# Fitting an antibody to the bacterial protein GSUB_11735

A glycine sits where one strand of the bacterial UPF0235 protein GSUB_11735 runs into a loop, and it offers a binding partner nothing but backbone. The site around it mixes nonpolar strand residues with arginines, lysines and acidic loop residues. Here a script mutates an antibody Fv directed at this site. The structures and binding outcomes are all computed, and none is measured.

The target sequence is: MNSALTETQEGVIVAVYVQPRASRDEVVGMHGDALRVRLTAPPVEGAANRRCREFLAKLFGVPKSDVALVSGDKSRHKRLLIRGVDAAAAFERLK

The starting antibody is: VH: EVTLKESGPALVKPTQTLTLTCTFSGFSLSTFAVGVGWIRQPPGKALEWLANIFHDDEKYYNPSLKNRLTISKDTSKNQVVLTMTNMDPVDTATYYCARLVLVNFDVWGQGTMVTVSS VL: DIQMTQSPSSLSASVGDRVTITCLASEDIDKQLAWYQQKPGKAPKLLIYAASTLQSGVPSRFSGSGSGTDYTLTISSLQPEDFATYYCQQTYTLKYTFGGGTKVEIK

The predicted pose of the binder on its target:
């Protein structure tokens, strides 16, 4: 079980550490107990959050509307809820 | 059974600092993705969000009020405290605290009326 | 910051009527929207979250829909206990904002 994934009653919360201004969106490993994620978004309020939601939706195979920001609005350390998946399914998507 | 109860003064004078305490039971702020928020409602008017505090001590404030608000938690007492400085008669409202689970306010306190007048 | 504009501000309706309330967000909130019901003298009660998911214990005559910036709460057959004020709230950002409310009154 990956330390970045926490099961909840609505799905899985994913802890991420976001690095903006990347050349492509990608998971690049771990940052502590969070997934280290590079995003193409500029460091402008809201842009990184929108891109993070888009990237995680694609990564976990869910609609964008099933990805909700739970914490870290203005922080590189974010938690996002992925509705409709469990921790095992989410872990398989990270391999 | 989850409950929250607001306590604090019913009457404050303009320029004074308001301190409100939310005392809750049936849940813990150590629970992952749980928080408490404060919302106010002037008589006959709409709801206005004030602040949230989460289990990991992350805090968010209404931008229009951010310089006046401080939110904190007392982990030993199951309490969340909101402080609002420089009170004005326009701040007269019922103040609610509510449990935040993930992104929703699912259980609310009954509210406490705070009147600001000379 | 995201502004939520609710309409109408009030309406009068009879028991059995279909009631529709709208909520417009100033930017795309991607279905991150909740609806609350508030009866006079009471705290708000969560009805719907994620735009269309009913909270446990909420009657099926309540439904939510919408996407992007445009959202709707519908009461398919108004009951006496449904006369209340309804608020939408965006949950897209952690700086939550509420709509101005819609008061549903007895005609």
């Amino acid at each position: 079980m990956n330390s970045a994934l926490t099961e909840t009653q609505e799905g899985v919360i994913v802890a991420v550490y976001v690095q903006p201004r990347a050349s492509r969106d990608e998971v690049v490993g771990m940052h502590g107990d969070a997934l280290r994620v590079r995003l193409t978004a500029p460091p402008v309020e809201g842009a990184a959050n929108r891109r993070c939601r888009e990237f995680l939706a694609k990564l976990f195979g869910v609609p964008k509307s099933d990805v909700a920001l739970v914490s870290g609005d203005k922080s590189r350390h974010k938690r996002l809820l992925i509705r409709g998946v469990d921790a095992a399914a989410a872990f398989e998507r990270l391999k | 059974e989850v409950t929250l109860k607001e306590s604090g003064p019913a009457l404050v004078k303009p320029t004074q600092t308001l301190t409100l305490t939310c005392t809750f039971s049936g849940f813990s702020l150590s629970t992952f993705a749980v928080g408490v928020g404060w919302i106010r409602q002037p008589p006959g008017k709409a709801l206005e969000w004030l602040a949230n505090i989460f289990h990991d001590d992350e805090k968010y404030y209404n931008p229009s009020l951010k310089n006046r608000l401080t939110i904190s938690k007392d982990t030993s007492k199951n309490q969340v405290v909101l402080t609002m400085t420089n009170m004005d008669p326009v701040d007269t409202a019922t103040y609610y605290c509510a449990r935040l689970v993930l992104v929703n306010f699912d259980v609310w306190g009954q509210g406490t009326m705070v009147t600001v007048s000379s | 910051d995201i502004q939520m504009t609710q309409s109408p501000s009030s309406l009068s309706a009879s028991v059995g009527d279909r009631v529709t309330i709208t909520c417009l967000a100033s930017e795309d909130i991607d279905k991150q929207l909740a609806w609350y019901q508030q009866k006079p003298g009471k705290a708000p009660k969560l009805l719907i979250y994620a735009a269309s998911t009913l909270q446990s214990g909420v009657p099926s005559r309540f439904s939510g829909s919408g996407s992007g910036t445009d959202y709707t709460l519908t009461i398919s057959s108004l009951q006496p206990e449904d006369f209340a004020t309804y608020y939408c709230q965006q949950t897209y950002t952690l700086k939550y904002t509420f709509g101005g409310g819609t008061k549903v009154e007895i005609k």

Numbering is sequential along each chain and follows no antibody scheme. Antibody residues carry the prefix VH or VL, and unprefixed residues belong to the target. Each candidate is made from, and compared with, the parent sequence, meaning the best design so far.

## The VL loops at the polar margins

What happens when VL Q32L puts leucine in place of a CDR-L1 glutamine? The result is a large predicted loss, and glutamine stays. VL Gln32 hydrogen-bonds to the target's Arg83 and Ser65 backbone, while the leucine candidate cannot be placed reliably on the target. Leucine has no amide to make these bonds, which probably explains the loss.

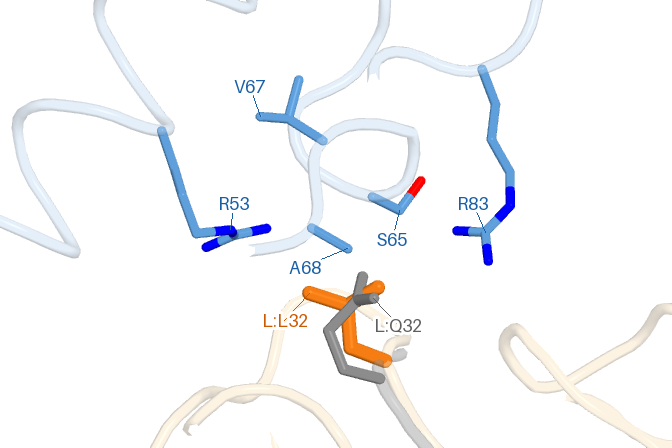
VL Q32L is shown with the old side chain in gray, the new one in orange, and target residues including Ser65, Ala68 and Arg83 in blue. Dashes in these pictures mark polar contacts in a single prediction; only those that persist from model to model count as bonds in the text.

Does VL K95R, which trades one positive side chain for another in CDR-L3, make a difference? It comes out far ahead in the prediction and becomes the parent sequence. VL Lys95 forms a salt bridge with Glu45, whereas the arginine pairs with Asp73, and both lie near the like charge of Lys74. The change of partner is clear, but it does not by itself account for so large a gain.

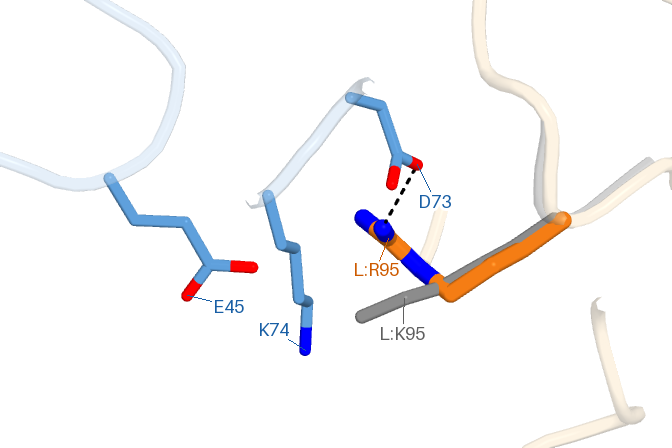
VL K95R is shown beside target Glu45, Asp73 and Lys74.

## The strand at Val70 and the helix at Arg53

How does VH F54L, which removes an aromatic ring from CDR-H2, fare? It gives a predicted gain and is carried forward. VH Phe54 rests against Val70, while the leucine only grazes Val70 and Ser71. Reduced contact is no obvious reason for a gain, though a smaller side chain may let neighbouring residues settle more comfortably.

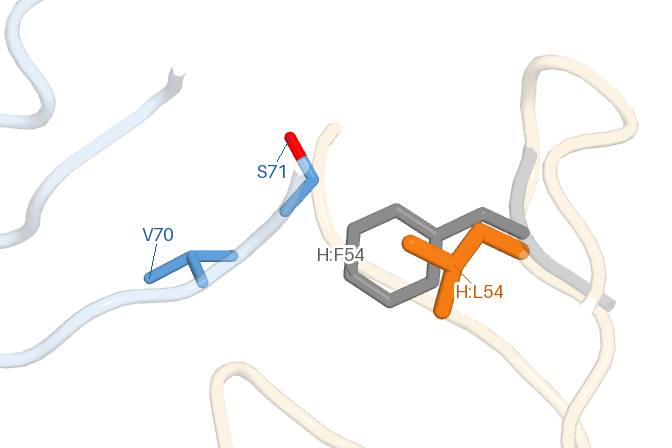
VH F54L appears next to target Val70 and Ser71.

What does VL Y92H do by changing the kind of ring in CDR-L3? This candidate comes out behind in the prediction and is set aside. VL Tyr92 lies against the helix residue Arg53 and hydrogen-bonds to it, but histidine hardly reaches it. Aromatic rings make good resting surfaces for arginine, and the smaller, more polar imidazole probably offers less of one.

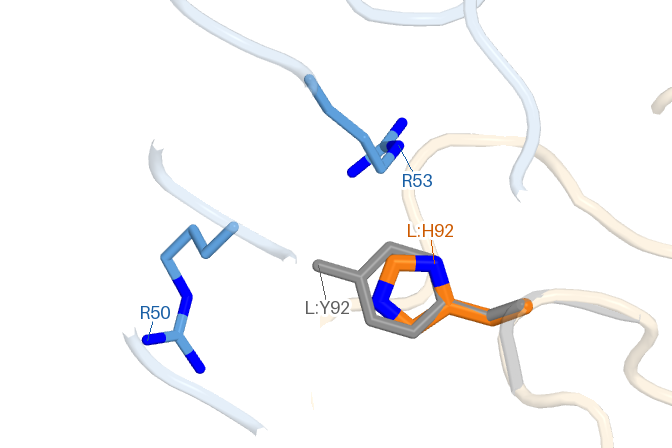
VL Y92H is drawn with target Arg50 and Arg53.

What follows when VL L94F brings phenylalanine to the strand? The predicted loss is large, so leucine remains. Both side chains sit against Leu69, Val70, Ser71 and Asp73, so the contacts do not explain the difference. One possibility is that a flat, rigid ring follows this surface less well than branched leucine.

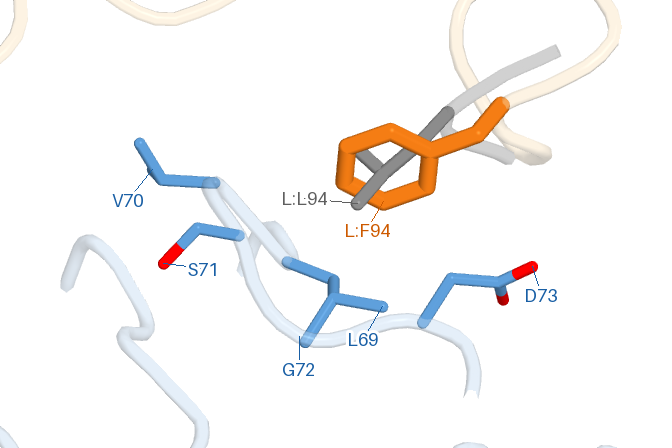
VL L94F is shown along the target stretch from Leu69 to Asp73.

And what of VL L94T, a smaller and more polar choice at the same place? It falls behind in the prediction and is not kept. Threonine still meets Leu69, Ser71 and Asp73 but loses Val70, while VL Gln32 picks up contact with Ala68. The shorter side chain seems unable to span the surface that leucine covers.

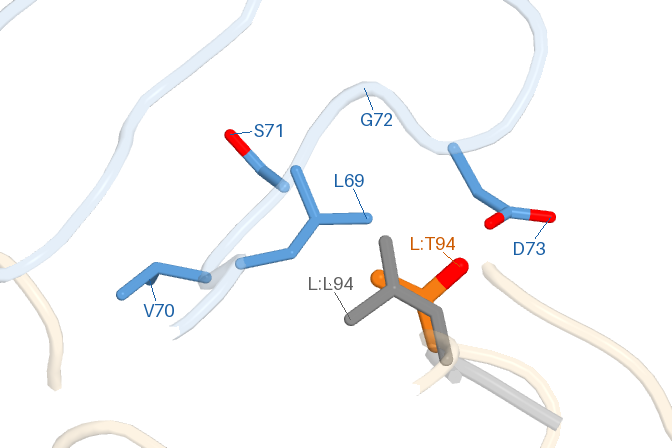
VL L94T is drawn with target Leu69, Val70, Ser71, Gly72 and Asp73.

How does the target backbone receive VH Y60R in CDR-H2? The mutation brings a predicted loss, and tyrosine stays. VH Tyr60 hydrogen-bonds to the backbone of Gly72, the glycine at the strand's end, whereas arginine bonds to the backbone of Val70. VH Glu58 also comes against Ser71. A flexible, charged side chain may hold this edge less well than a rigid ring tipped with a hydroxyl.

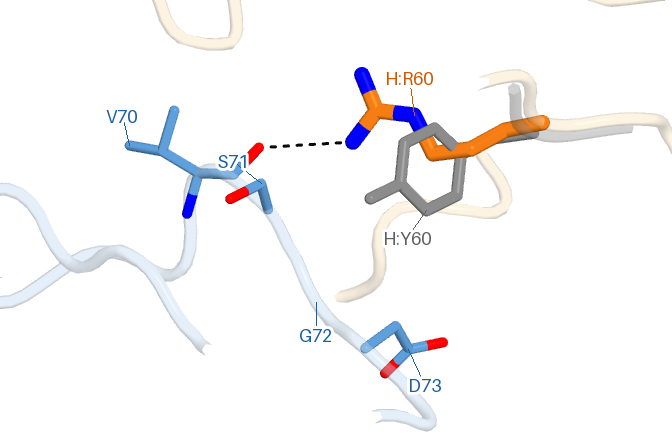
VH Y60R appears beside the target segment from Val70 to Asp73.

## CDR-L1 between Arg53 and Lys64

What is the effect of removing a negative charge with VL D30S? The prediction is about level, and the parent sequence is retained. VL Asp30 forms salt bridges with Arg53 and Lys64 and lies against Lys64 and Ser65. Serine merely brushes Lys64 and Ser65. The salt bridges appear to add little overall, perhaps because pairing charges also costs them favourable contact with water.

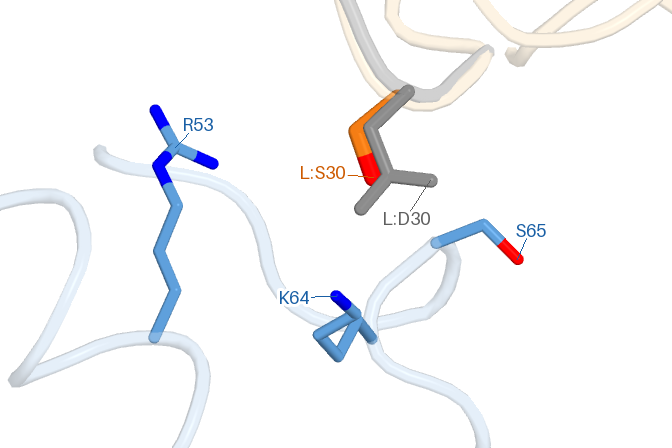
VL D30S is shown with target Arg53, Lys64 and Ser65.

What if VL D30W places a bulky ring there? That candidate comes out behind in the prediction and is dropped. Tryptophan gives up the salt bridges and spreads over Arg50, Arg53, Glu54 and Lys64. Elsewhere, VL Gln32 gains contact with Ala68, and the VL Tyr92 backbone bonds to Arg53. Despite the added contact, covering charged residues with a mostly nonpolar ring is plausibly costly.

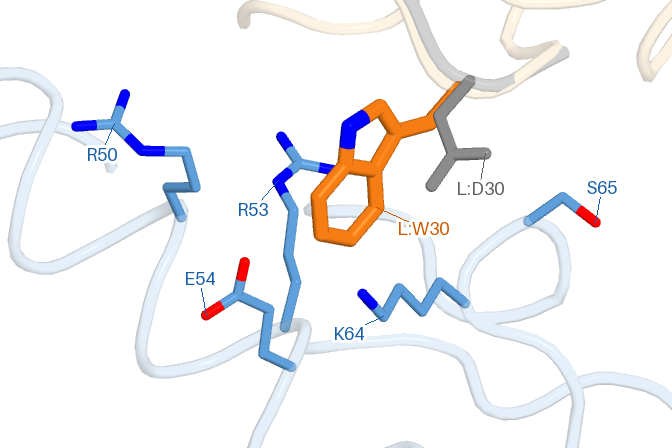
VL D30W is drawn among target Arg50, Arg53, Glu54, Lys64 and Ser65.

## CDR-L3 and its VL neighbours

How does VL L94Y, offering both a ring and a hydroxyl, compare with leucine? It lands far behind in the prediction and is discarded. Leucine lies along Leu69, Val70, Ser71 and Asp73, but no dependable bound arrangement emerges for the tyrosine candidate. Its contacts are therefore unknown, although the outcome echoes that of phenylalanine.

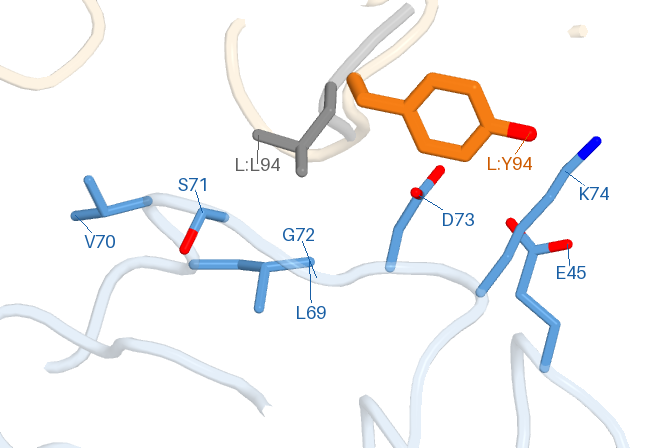
VL L94Y is laid onto the pose of the parent sequence, with target Glu45 and Leu69 through Lys74.

What happens when the charge reversal VL D30R accompanies VL L94F? Together they give a large predicted loss, and neither is kept. In the parent sequence, VL Asp30 pairs with Arg53 and Lys64 and VL Leu94 covers the strand, but this candidate's placement is too uncertain to read. Arginine may repel those basic residues, yet VL L94F alone already causes a large loss, so the share of VL D30R is unknown.

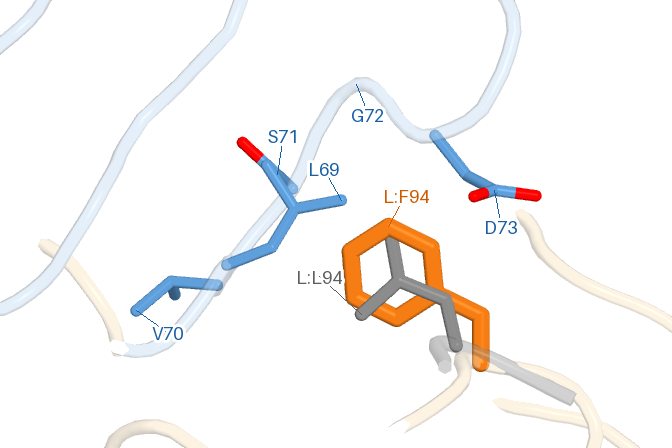
VL L94F, one mutation of this pair, is shown with target Leu69 through Asp73.

What does reversing the CDR-L3 charge with VL R95E do? It leaves the prediction essentially unchanged, and arginine stays. VL Arg95 pairs with Asp73 while sitting near the like-charged Lys74. Glutamate does the opposite, pairing with Lys74 while sitting near Asp73. Either charge meets both attraction and repulsion in this loop, which may be why the exchange is even.

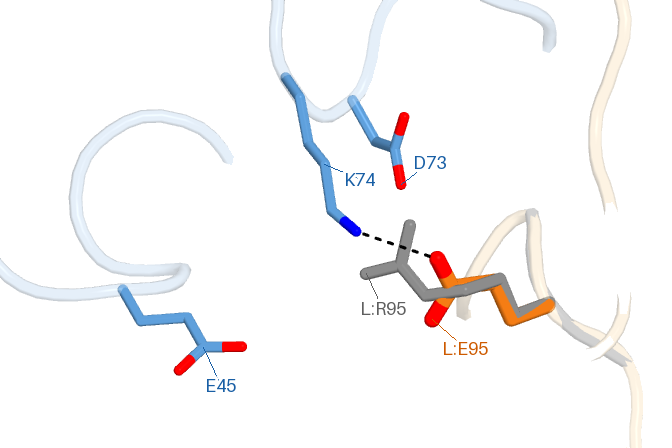
VL R95E appears with target Glu45, Asp73 and Lys74.

How do VL A50Q in CDR-L2 and VL L94H fare together? They come out far behind in the prediction, so the parent sequence stands. VL Ala50 only skims Arg83, whereas glutamine presses against it and hydrogen-bonds to Arg83, Asp66 and the Ser65 backbone. Histidine keeps leucine's partners and adds a bond to the Val70 backbone.

Existing contacts disappear, however: VL Asp30 loses its salt bridge to Lys64, VL Gln32 its bond to Arg83, and VL Tyr49 its contact with Glu10. The new bonds may come at the expense of the wider fit, and neither mutation can be blamed alone.

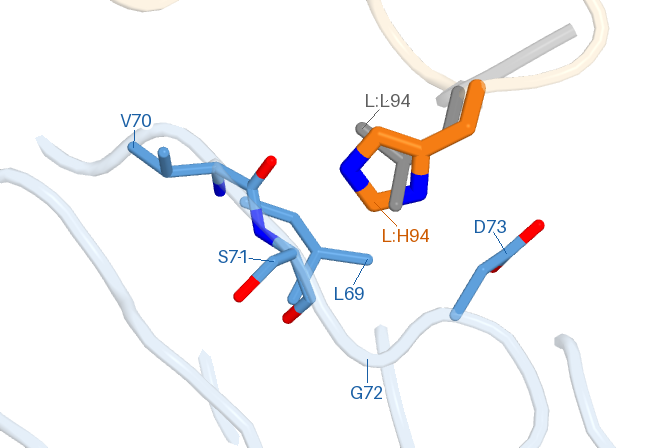
VL L94H is drawn against the target stretch from Leu69 to Asp73.

## Around Arg79 and Arg53

What comes of combining VH H55D in CDR-H2 with VL D30Q? The pair yields a predicted gain, and both enter the parent sequence. VH His55 has no consistent partner, but aspartate forms a salt bridge with Arg79, which VH Asp56 already engages. VL Gln30 gives up its predecessor's salt bridges and simply rests on Lys64. In addition, VH Leu54 settles against Ser71 and the VL Tyr92 backbone bonds to Arg53. This candidate alone cannot divide the credit between its mutations.

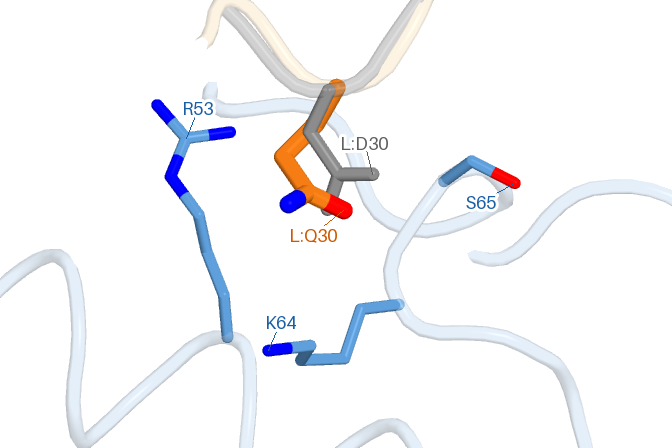
VL D30Q is shown near target Arg53, Lys64 and Ser65.

What happens when VH D55N keeps that side chain's size but removes its charge? The candidate comes out behind in the prediction, and aspartate is retained. The salt bridge to Arg79 vanishes, asparagine finds no lasting partner, and VH Leu54 slips away from Ser71. This single change supports the inference that a negative charge here helps, though it says nothing about VL D30Q.

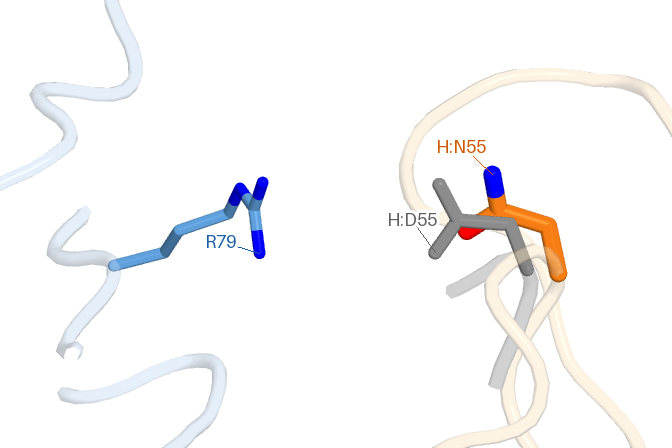
VH D55N is drawn with target Arg79.

Does it matter if VL Y92F removes the tyrosine hydroxyl? The prediction stays about even, and the parent sequence keeps tyrosine. Phenylalanine preserves the packing and the backbone hydrogen bond with Arg53, and it also reaches Arg50. VL Glu27 gains a salt bridge to Arg50, while VL Gln30 loses contact with Lys64. Taken with the histidine result, this suggests that the six-membered ring matters more than the hydroxyl.

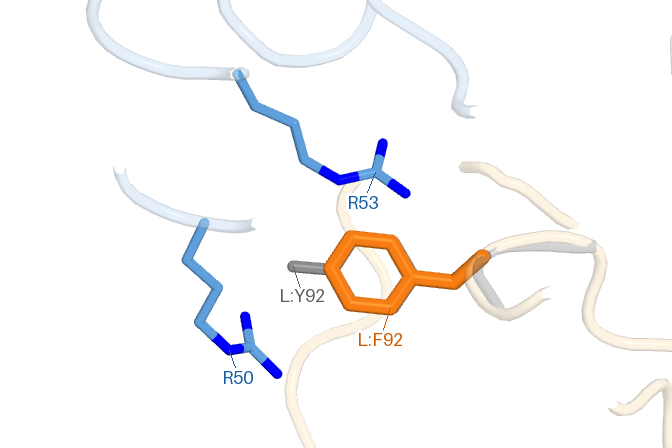
VL Y92F appears beside target Arg50 and Arg53.

## Both chains along the strand

What do VH V103I in CDR-H3 and VL R95S do in combination? They finish roughly level with the parent sequence in the prediction and are not adopted. Isoleucine lies against Val70 just as valine does, while serine loses the Asp73 salt bridge and makes no persistent contact. The effects could offset each other, or the salt bridge may be dispensable. If it is dispensable, the earlier gain from VL K95R may owe more to removing lysine than to adding arginine.

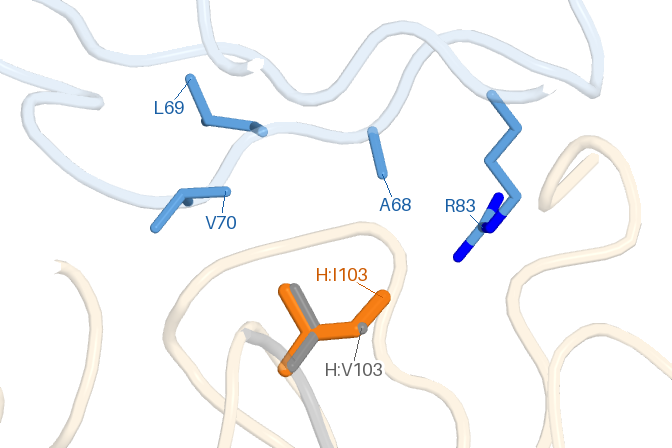
VH V103I is shown with target Ala68, Leu69, Val70 and Arg83.

How does a longer acid, VH D56E, perform alongside VL L94Y? The outcome is a large predicted loss, and both are rejected. Glutamate keeps aspartate's packing and salt bridge with Arg79, but tyrosine retains only Asp73 among leucine's partners. VH Leu54 and VH Tyr60 also lose their packing against Ser71, and VH Leu102 parts from Thr8. Tyrosine is the likelier cause, given its result alone, while the effect of VH D56E remains unresolved.

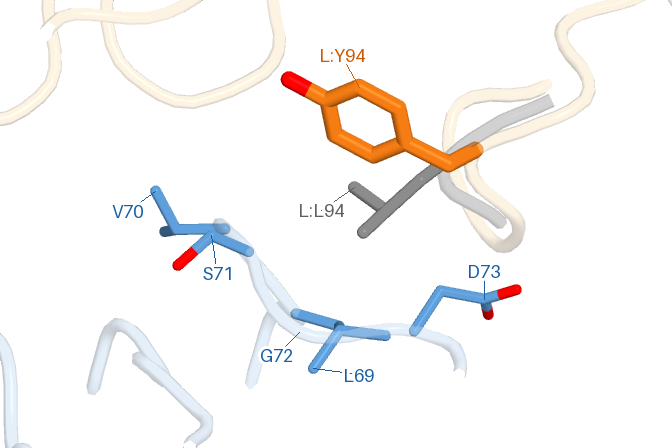
VL L94Y is drawn along target Leu69 through Asp73.

## The whole interface

The best design overall carries VH F54L, VH H55D, VL D30Q and VL K95R. It comes out far ahead of the starting antibody in the prediction, and its interface is modelled with confidence.

Its sequence is: VH: EVTLKESGPALVKPTQTLTLTCTFSGFSLSTFAVGVGWIRQPPGKALEWLANILDDDEKYYNPSLKNRLTISKDTSKNQVVLTMTNMDPVDTATYYCARLVLVNFDVWGQGTMVTVSS VL: DIQMTQSPSSLSASVGDRVTITCLASEDIQKQLAWYQQKPGKAPKLLIYAASTLQSGVPSRFSGSGSGTDYTLTISSLQPEDFATYYCQQTYTLRYTFGGGTKVEIK

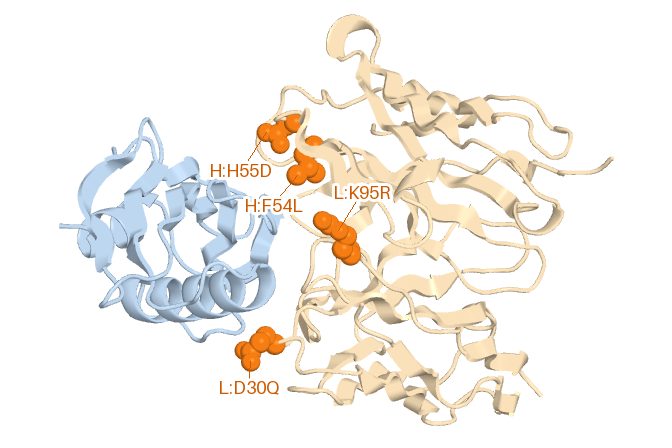
The final complex is shown with the target in pale blue, the antibody in pale orange, and the side chains that differ from the start as orange spheres.

Along the strand and loop from Leu69 to Asp73, the predictions favour medium-sized aliphatic side chains. VL Leu94 is the clearest case, since threonine falls behind and every candidate with a ring there falls far behind. Leucine is also preferred to phenylalanine at VH position 54, and VH Tyr60, bonded to the Gly72 backbone, is preferred to arginine. VH Phe32 and VH Leu102 cover the patch around Ile13, though no candidate tests them.

The target's arginines each appear to want a different partner. The predictions favour the negative charge of VH Asp55, beside VH Asp56, at Arg79. They favour the amide of VL Gln32 between Arg83 and the Ser65 backbone, and tyrosine or phenylalanine at VL position 92 against Arg53.

The charged margins allow more freedom. VL position 30 accepts modest polar side chains, though tryptophan brings a predicted loss. At VL position 95, arginine and glutamate do about equally well, and lysine is the residue to avoid. Across this site, the predictions favour preserving the fit along the strand over adding bulk for the sake of extra contact.